Engineer: What surface of the target does the binder cover?

Analyst: A mostly helical face, plus neighbouring loop residues, on an HPt domain-containing protein from a Planctomycetota bacterium. The binder is an antibody Fv. All structures here are models, so every effect on binding is a prediction, not a measurement.

Engineer: Here is the target: MNQHPAFDHQRINSLTELFGNSDAVRDLYIEFLDSCPERLAVIKQGVIDRRADLIEFAAHAIHGTSANIGVLNIEETSAAIQSVAHQHQFALVGAYVSELEEQIDGLREHIDLRAVI

And the starting design: VH: DVQLQESGPSLVKPSQTLSLTCSVTGDSITSNSWSWIRKFPGNRLEYMGYVDHLGNTYYNPSLKSRISITRDTSKNQYYLDLNSVTTEDTATYYCANEDLDYWGQGTLVTVSA VL: DIVLTQSPATLSVTPGNSVSLSCRASQSVSFVLHWYQQKSHESPRLLIKFADYLDSGIPSRFSGSGSGTDFTLSINSVETEDFGMYFCQQSAQLVGTFGGGTKLEIK

Backbone model:
């Protein structure tokens, strides 16, 4: 089942102050979520082809954005993917991809049910 | 091409340790991950565990108090030790690579008094 | 543990006909579901990796589909050499699990 998102509320509050409204922050989350399918597809293809460079590149993108918008569980899992891909532990990458998908689905569900984070 | 071959006893008594060797040719033992899988009578397959290219081991939880997978890089071999066997451990044992696309021919091990 | 339930347990087919074999997971395995064939007195043979990727050298009459919990192996126009056992295997866990198998036999 999907995982409940884990938020960095200090980060989210900082973003809300920077943009001056919570709608702008919610739009960043929507933009992040809309970018995830393509990046996941690259990670999955990297697992199939045993291409650590592709896995690291796409996982880095998810990690950087999730850290910037304050989604702690996705940030942690995408960092783990980068680490194990760097060590060519492709079986572990596959397991983490399954977890990452549950986390992304949980975040989408959270955002769909709410007007603000 | 990568080839794997199991070797070891075909008969082991209950309470003893089942020890098997997988000899690998066509690849270095340290450049891949290597697995042990067994097939019970009745066609049930069980993934027993594997050792990765870094030397880390991962064991089936149902076996982890009894199983040990090790390797010898100078001989290009890896090993299965299964302690305290019972008749329920009677199976055909296979070695295989991580992707399970190269398999040994299998060796039947019978556990009987 | 993730349980893989294969159905049917036995499937009788006349050569030339097409069949579909099912594998259902007790929880999501994402895309990391693989299919193997094992004929009598042979070692298992990888057919399909990552749900729908045909392994090198496998005839195109084999195909796979599905994601998450429901997966299908299809054999278009079964040949006499295709009879035997078929297993699914998940690698979404550190040590994956196998399904109970489907026996494909001549009708």
């Amino acid at each position: 089942m999907n995982q409940h998102p884990a938020f960095d509320h200090q980060r989210i509050n900082s973003l809300t102050e920077l943009f001056g409204n919570s709608d702008a922050v919610r739009d960043l989350y929507i933009e992040f979520l809309d970018s995830c399918p393509e990046r996941l597809a690259v990670i999955k293809q990297g697992v199939i082809d045993r291409r650590a460079d592709l896995i690291e590149f796409a996982a880095h993108a998810i990690h950087g954005t999730s850290a910037n918008i304050g989604v702690l569980n996705i940030e942690e899992t995408s960092a783990a993917i980068q680490s194990v891909a760097h060590q060519h532990q492709f079986a572990l990458v596959g397991a983490y991809v399954s977890e990452l998908e549950e986390q992304i689905d949980g975040l989408r569900e959270h955002i769909d049910l709410r007007a603000v984070i | 091409d990568v080839q794997l071959q199991e070797s070891g006893p075909s008969l082991v008594k209950p309470s003893q340790t089942l020890s098997l060797t997988c000899s690998v040719t066509g690849d270095s033992i340290t450049s891949n991950s290597w697995s042990w899988i067994r097939k019970f009578p009745g066609n049930r397959l069980e993934y027993m565990g594997y050792v990765d290219h870094l030397g880390n081991t991962y064991y089936n939880p149902s076996l982890k108090s009894r199983i040990s997978i090790t390797r010898d890089t100078s001989k290009n071999q890896y090993y299965l030790d299964l302690n305290s066997v019972t008749t329920e451990d009677t199976a055909t044992y296979y070695c295989a690579n991580e992707d399970l696309d190269y398999w040994g021919q299998g060796t039947l091990v019978t556990v009987s008094a | 543990d993730i349980v893989l339930t294969q159905s049917p347990a036995t499937l009788s087919v006349t050569p030339g006909n097409s069949v579909s074999l099912s594998c259902r997971a007790s929880q999501s395995v994402s895309f990391v579901l693989h299919w193997y064939q094992q004929k009598s007195h042979e070692s298992p043979r990888l057919l399909i990796k990552f749900a729908d990727y045909l392994d090198s050298g496998i005839p195109s009459r084999f195909s796979g589909s599905g994601s998450g919990t429901d997966f299908t192996l299809s054999i278009n126009s079964v040949e006499t050499e295709d009879f035997g056992m078929y297993f699914c295997q998940q690698s979404a866990q550190l040590v994956g699990t196998f399904g109970g198998g489907t026996k494909l036999e001549i009708k």

Numbering runs sequentially along each chain, with no antibody scheme. What touches what?

Analyst: Light-chain F31, F50 and Y53 cover a hydrophobic patch around target V47 and I48, while light-chain S30, V32 and L94 meet the helix carrying L92 to E101. The heavy-chain CDR-H2 loop faces target Q87 to Q89, and heavy-chain E98 and D99 form salt bridges with target R50.

Engineer: Each trial builds on the best design so far, the incumbent. What does the replacement light-chain Y53S do?

Analyst: It gives a predicted loss. The tyrosine in CDR-L2 rests against target I48, and with serine the complex cannot be placed reliably. Serine is probably too short to cover that hydrophobic side chain.

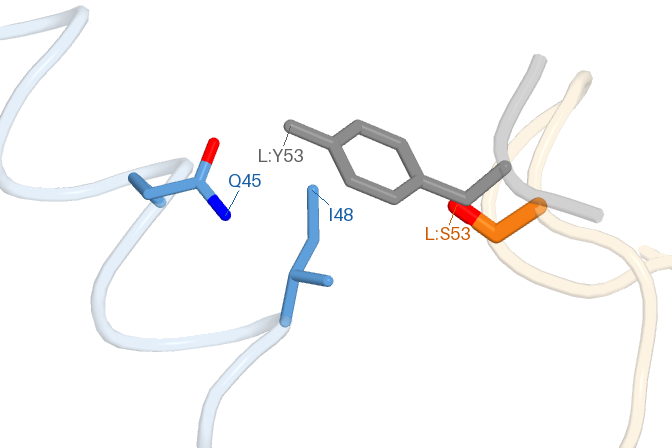
Light-chain Y53S near target Q45 and I48, with the old side chain gray, the new one orange and target residues blue. In every panel, a dashed line is a polar contact in that particular model; the text counts only contacts that most of the models share.

Engineer: And light-chain F31W, in CDR-L1?

Analyst: A loss is predicted. The phenylalanine lies against target K44, V47 and V97, bridging two helices. Tryptophan leaves the binding arrangement uncertain, perhaps because its double ring is too broad for that space.

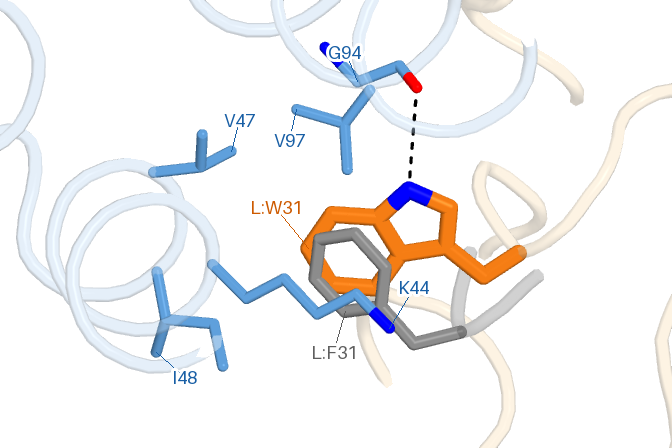
Light-chain F31W with target K44, V47, I48, G94 and V97.

Engineer: What about light-chain V32N?

Analyst: That is a predicted gain, and it joins the incumbent. Valine only rests on target G94; asparagine keeps that contact and adds a hydrogen bond to its backbone. Glycine leaves the main chain accessible, which plausibly suits a small amide. The gain comes despite three heavy-chain contacts dropping out: H53 with target H88, L54 with Q89, and the E98 salt bridge to R50.

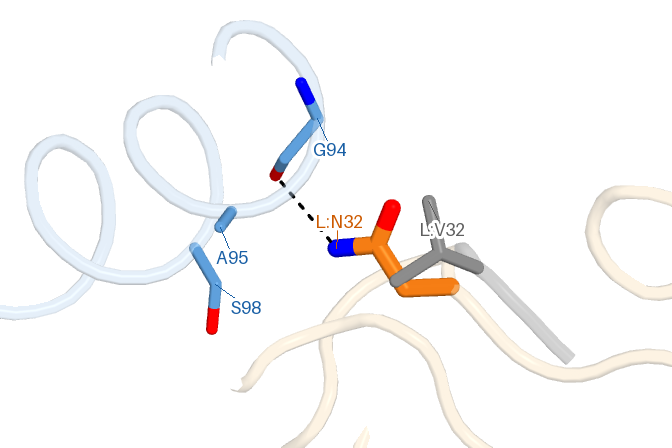
Light-chain V32N with target G94, A95 and S98.

Engineer: How does light-chain V29F+F50L fare?

Analyst: The predicted loss is large, with no dependable model of the complex. V29 only grazes target S98, whereas F50 covers V47 and I48. Leucine may cover them less well, or the new ring at 29 may distort CDR-L1; the pair cannot separate these.

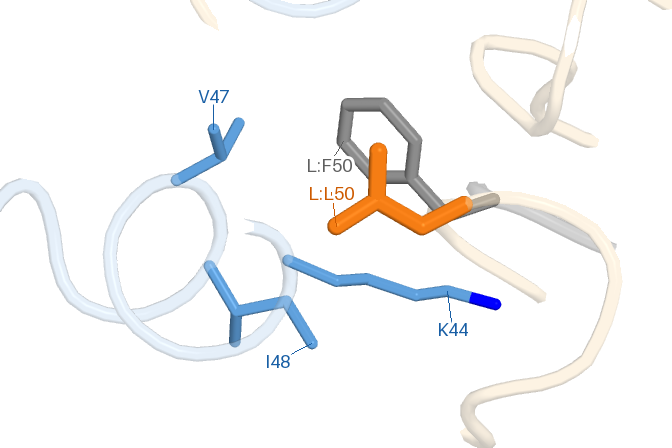
Light-chain F50L with target K44, V47 and I48.

Engineer: Light-chain Y53W?

Analyst: It brings a large predicted loss. Tyrosine's contact with target I48 gives way to an unresolved binding mode. Since serine also loses, I infer that this position has a preferred size, which tryptophan exceeds.

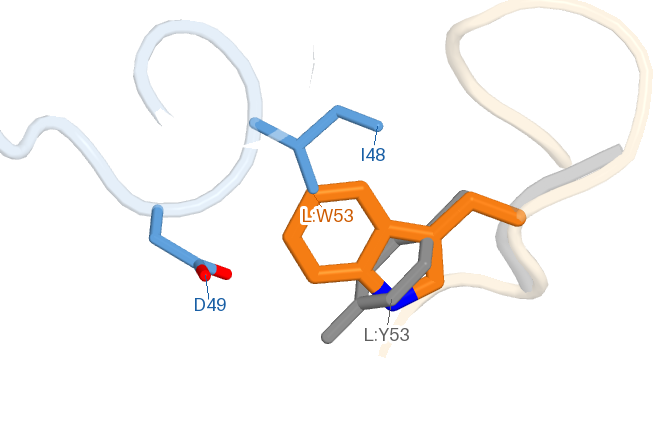
Light-chain Y53W, laid onto the earlier design's pose, with target I48 and D49.

Engineer: What happens with heavy-chain H53E + light-chain S91N?

Analyst: Predicted binding suffers a large loss. The histidine hydrogen-bonds to the backbone of target Q87 and leans on Q89, while the serine, in CDR-L3, brushes A91 and A95. The variant has no trustworthy placement. Glutamate cannot normally donate a hydrogen bond, which may matter, but asparagine could also be responsible.

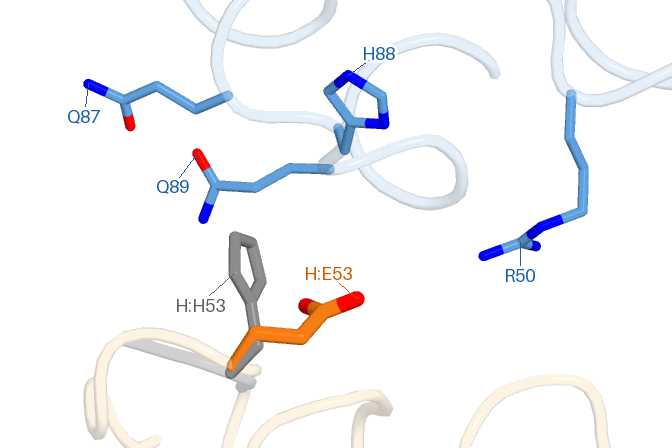
Heavy-chain H53E, laid onto the earlier design's pose, with target R50, Q87, H88 and Q89.

Engineer: And light-chain F31Y?

Analyst: A large predicted loss follows. Tyrosine adds only a hydroxyl to the ring touching target K44, V47 and V97, yet the pose becomes uncertain. That polar tip may be crowded or buried without a partner.

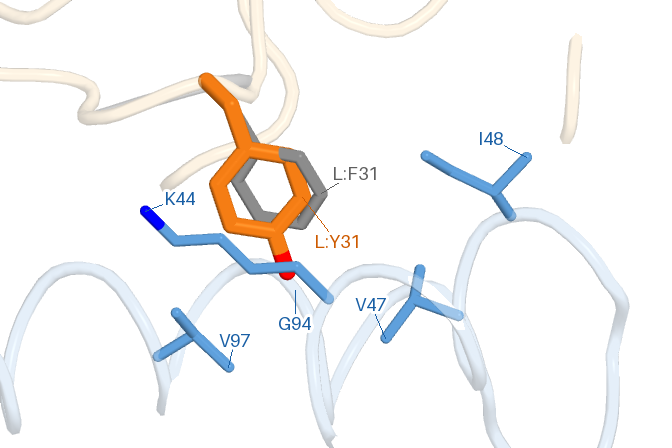
Light-chain F31Y, laid onto the earlier design's pose, with target K44, V47, I48, G94 and V97.

Engineer: What comes of heavy-chain D99Y + light-chain N32L?

Analyst: Together they make a predicted loss. Tyrosine in CDR-H3 still touches target R50 but forfeits the salt bridge, and leucine still touches G94 but forfeits the hydrogen bond. Light-chain F31 also trades target V97 for I48, and light-chain Y53 gains a hydrogen bond to Q45. Either missing polar interaction could explain the result.

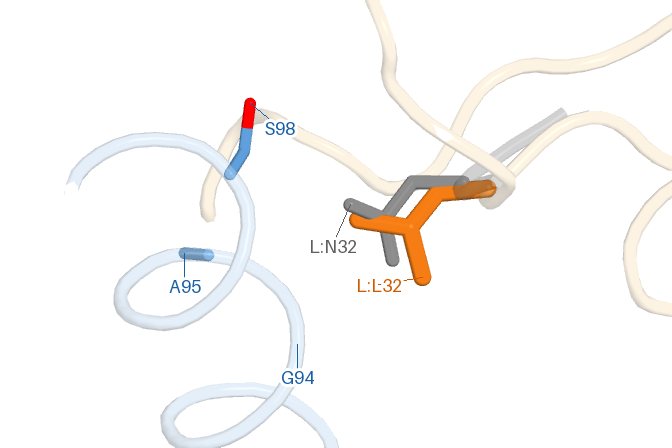
Light-chain N32L with target G94, A95 and S98.

Engineer: How about light-chain Y53H?

Analyst: The prediction is a gain, so the incumbent now carries light-chain V32N+Y53H. Histidine keeps the contact with target I48, and light-chain F31 now reaches I48 too. A compact ring may let the patch fit more closely, offering coverage that serine lacks without tryptophan's bulk.

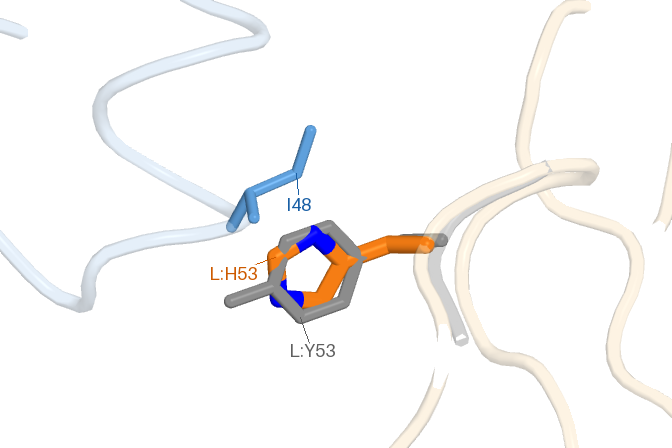
Light-chain Y53H with target I48.

Engineer: Light-chain S91R?

Analyst: This is a predicted loss. Serine skims target A95, and arginine only skims A91 and A95. The contacts explain little, though two alanines offer no partner for a long, charged side chain.

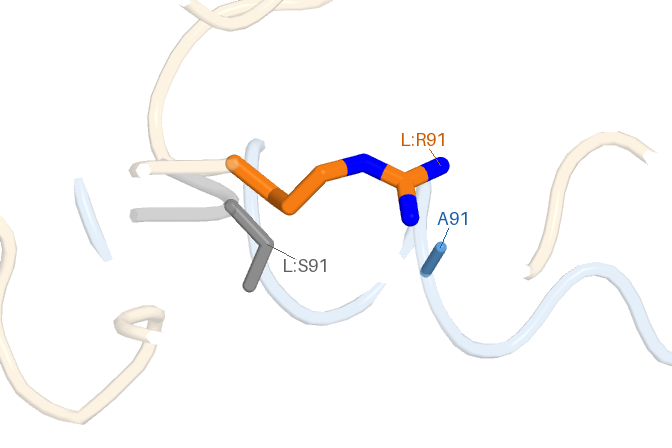
Light-chain S91R with target A91.

Engineer: What does light-chain N32H do?

Analyst: It causes a large predicted loss. Asparagine's contact and hydrogen bond with target G94 give way to a complex that cannot be modelled with confidence. Histidine can hydrogen-bond too, but its rigid ring probably fits poorly so close to the helix.

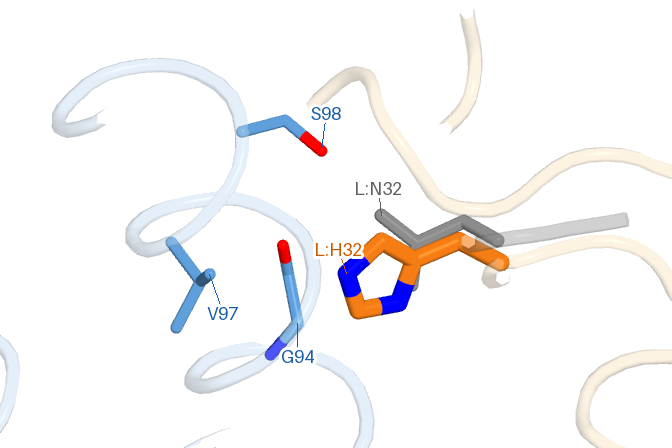
Light-chain N32H with target G94, V97 and S98.

Engineer: And light-chain F31M?

Analyst: Here the predicted loss is large. In the incumbent, phenylalanine touches target K44, V47, I48 and V97; with methionine, no reliable arrangement emerges. Hydrophobicity alone seems insufficient, and the ring's flat shape probably matters.

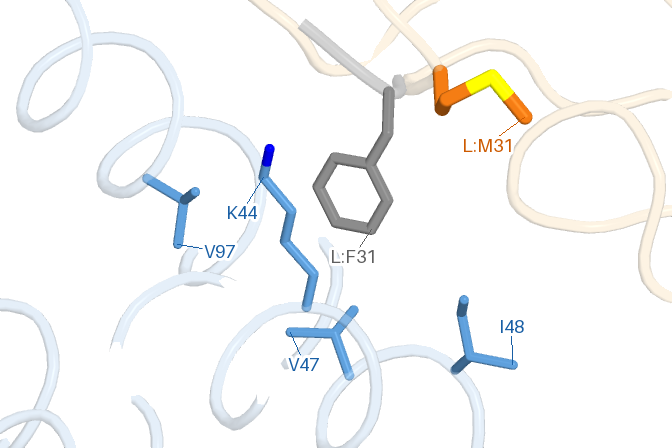
Light-chain F31M with target K44, V47, I48 and V97.

Engineer: What about light-chain F31I+A92P?

Analyst: The pair yields a large predicted loss and an ill-defined pose. Isoleucine removes the ring from the hydrophobic patch, while proline constrains CDR-L3 where alanine lightly touches target A95 and S98. The result fits the other replacements at 31, but proline may contribute.

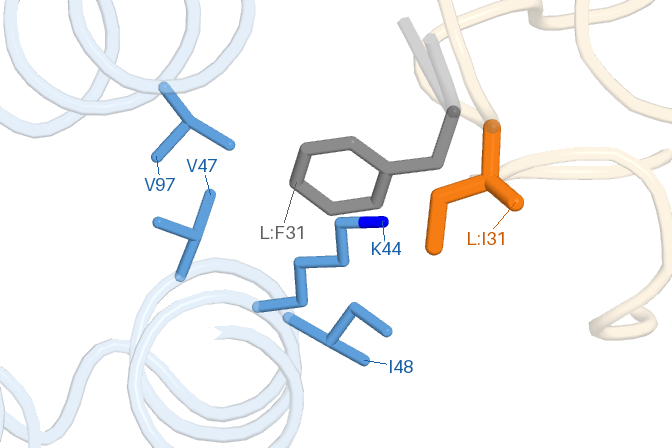
Light-chain F31I, laid onto the earlier design's pose, with target K44, V47, I48 and V97.

Engineer: Light-chain S91V?

Analyst: It comes out as a predicted loss. Serine's faint touch on target A95 disappears, and valine makes no lasting contact. So small a difference hardly explains it, although the hydroxyl might help organize the binder's own loops.

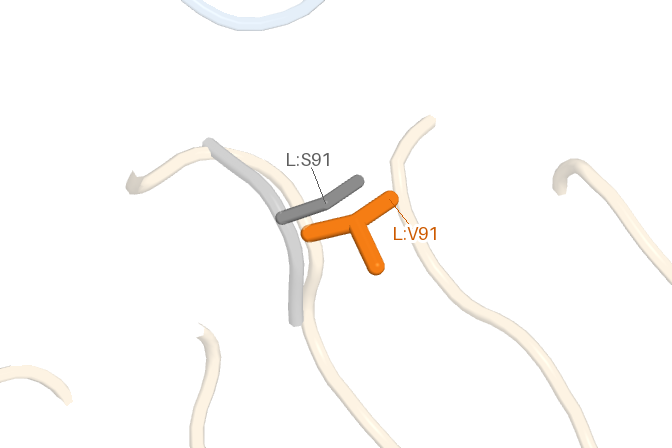
Light-chain S91V, with no target residue close enough to be drawn.

Engineer: How does heavy-chain L54T + light-chain V29Y do?

Analyst: A large loss is predicted, and the binder's position becomes unclear. The leucine lies against target Q87 and Q89, which shorter threonine may not reach. Tyrosine adds bulk where valine just brushes S98. Both trials with a ring at light-chain 29 lose, but neither isolates it.

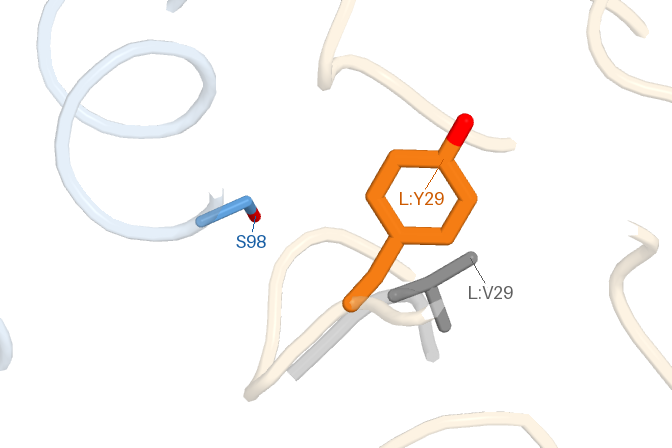
Light-chain V29Y with target S98.

Engineer: And light-chain F50T?

Analyst: That means a large predicted loss. Phenylalanine covers target V47 and I48, and threonine leaves no convincing pose. A small polar side chain likely leaves those residues exposed, and here the change at 50 stands alone.

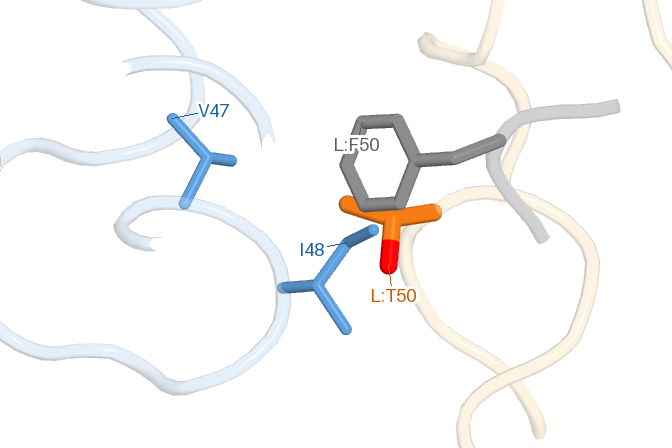
Light-chain F50T with target V47 and I48.

Engineer: What about heavy-chain S33G + light-chain S91T?

Analyst: The predicted gain is large, and both enter the incumbent. Neither serine nor glycine at heavy-chain 33, in CDR-H1, holds a contact with the target, and threonine grazes A95 just as serine does. The contacts therefore do not explain it. Glycine may relax its loop, or threonine may firm up CDR-L3 while keeping the hydroxyl that valine lacks, but neither can be credited alone.

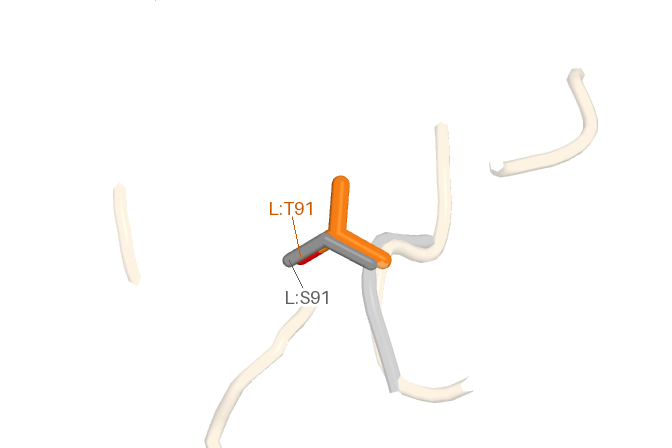
Light-chain S91T, with no target residue close enough to be drawn.

Engineer: And light-chain F31Y+A92M?

Analyst: It produces a large predicted loss, without a settled binding mode. Tyrosine alters the ring against target K44, V47, I48 and V97, and methionine adds length where alanine skims A95 and S98. F31Y alone already loses heavily in an earlier background, so methionine's effect is unknown.

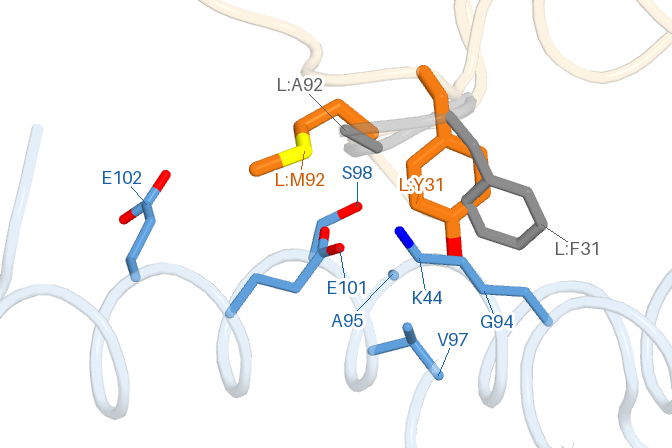
Light-chain F31Y+A92M with target K44, G94, A95, V97, S98, E101 and E102.

Engineer: Which design is best overall?

Analyst: The one carrying heavy-chain S33G and light-chain V32N+Y53H+S91T, a large predicted gain over the start with a confidently modelled interface.

Its sequence is: VH: DVQLQESGPSLVKPSQTLSLTCSVTGDSITSNGWSWIRKFPGNRLEYMGYVDHLGNTYYNPSLKSRISITRDTSKNQYYLDLNSVTTEDTATYYCANEDLDYWGQGTLVTVSA VL: DIVLTQSPATLSVTPGNSVSLSCRASQSVSFNLHWYQQKSHESPRLLIKFADHLDSGIPSRFSGSGSGTDFTLSINSVETEDFGMYFCQQTAQLVGTFGGGTKLEIK

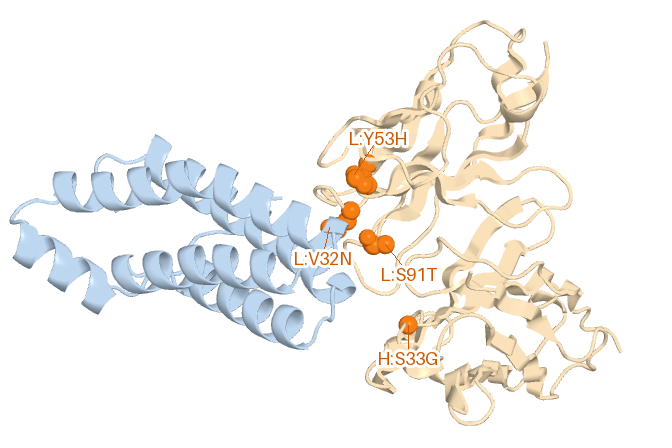
The whole final complex, with the target pale blue, the binder pale orange and side chains that differ from the start as orange spheres.

Engineer: So what does this target want from a binder?

Analyst: The predictions favor closely fitted rings on its hydrophobic patch: light-chain F31 against target K44, V47, I48 and V97, light-chain F50 over V47 and I48, and compact light-chain H53 on I48. Beside them, they favor a small amide, light-chain N32, bonding to the G94 backbone.

The final model also has light-chain S30 hydrogen-bonding to target E101 and light-chain L94 against A91 and L92. Heavy-chain D52 and Y58 hydrogen-bond to target Q89, H53 bonds to the Q87 backbone, L54 touches both glutamines, and D99 pairs with R50. None of these is tested alone. Heavy-chain G33 and light-chain T91 are favored as a pair.

On the light chain, the predictions argue against every replacement tried for F31 or F50, against serine or tryptophan at 53, histidine at 32, and arginine or valine at 91. They favor side chains that match the site's shape over simply larger or more hydrophobic ones.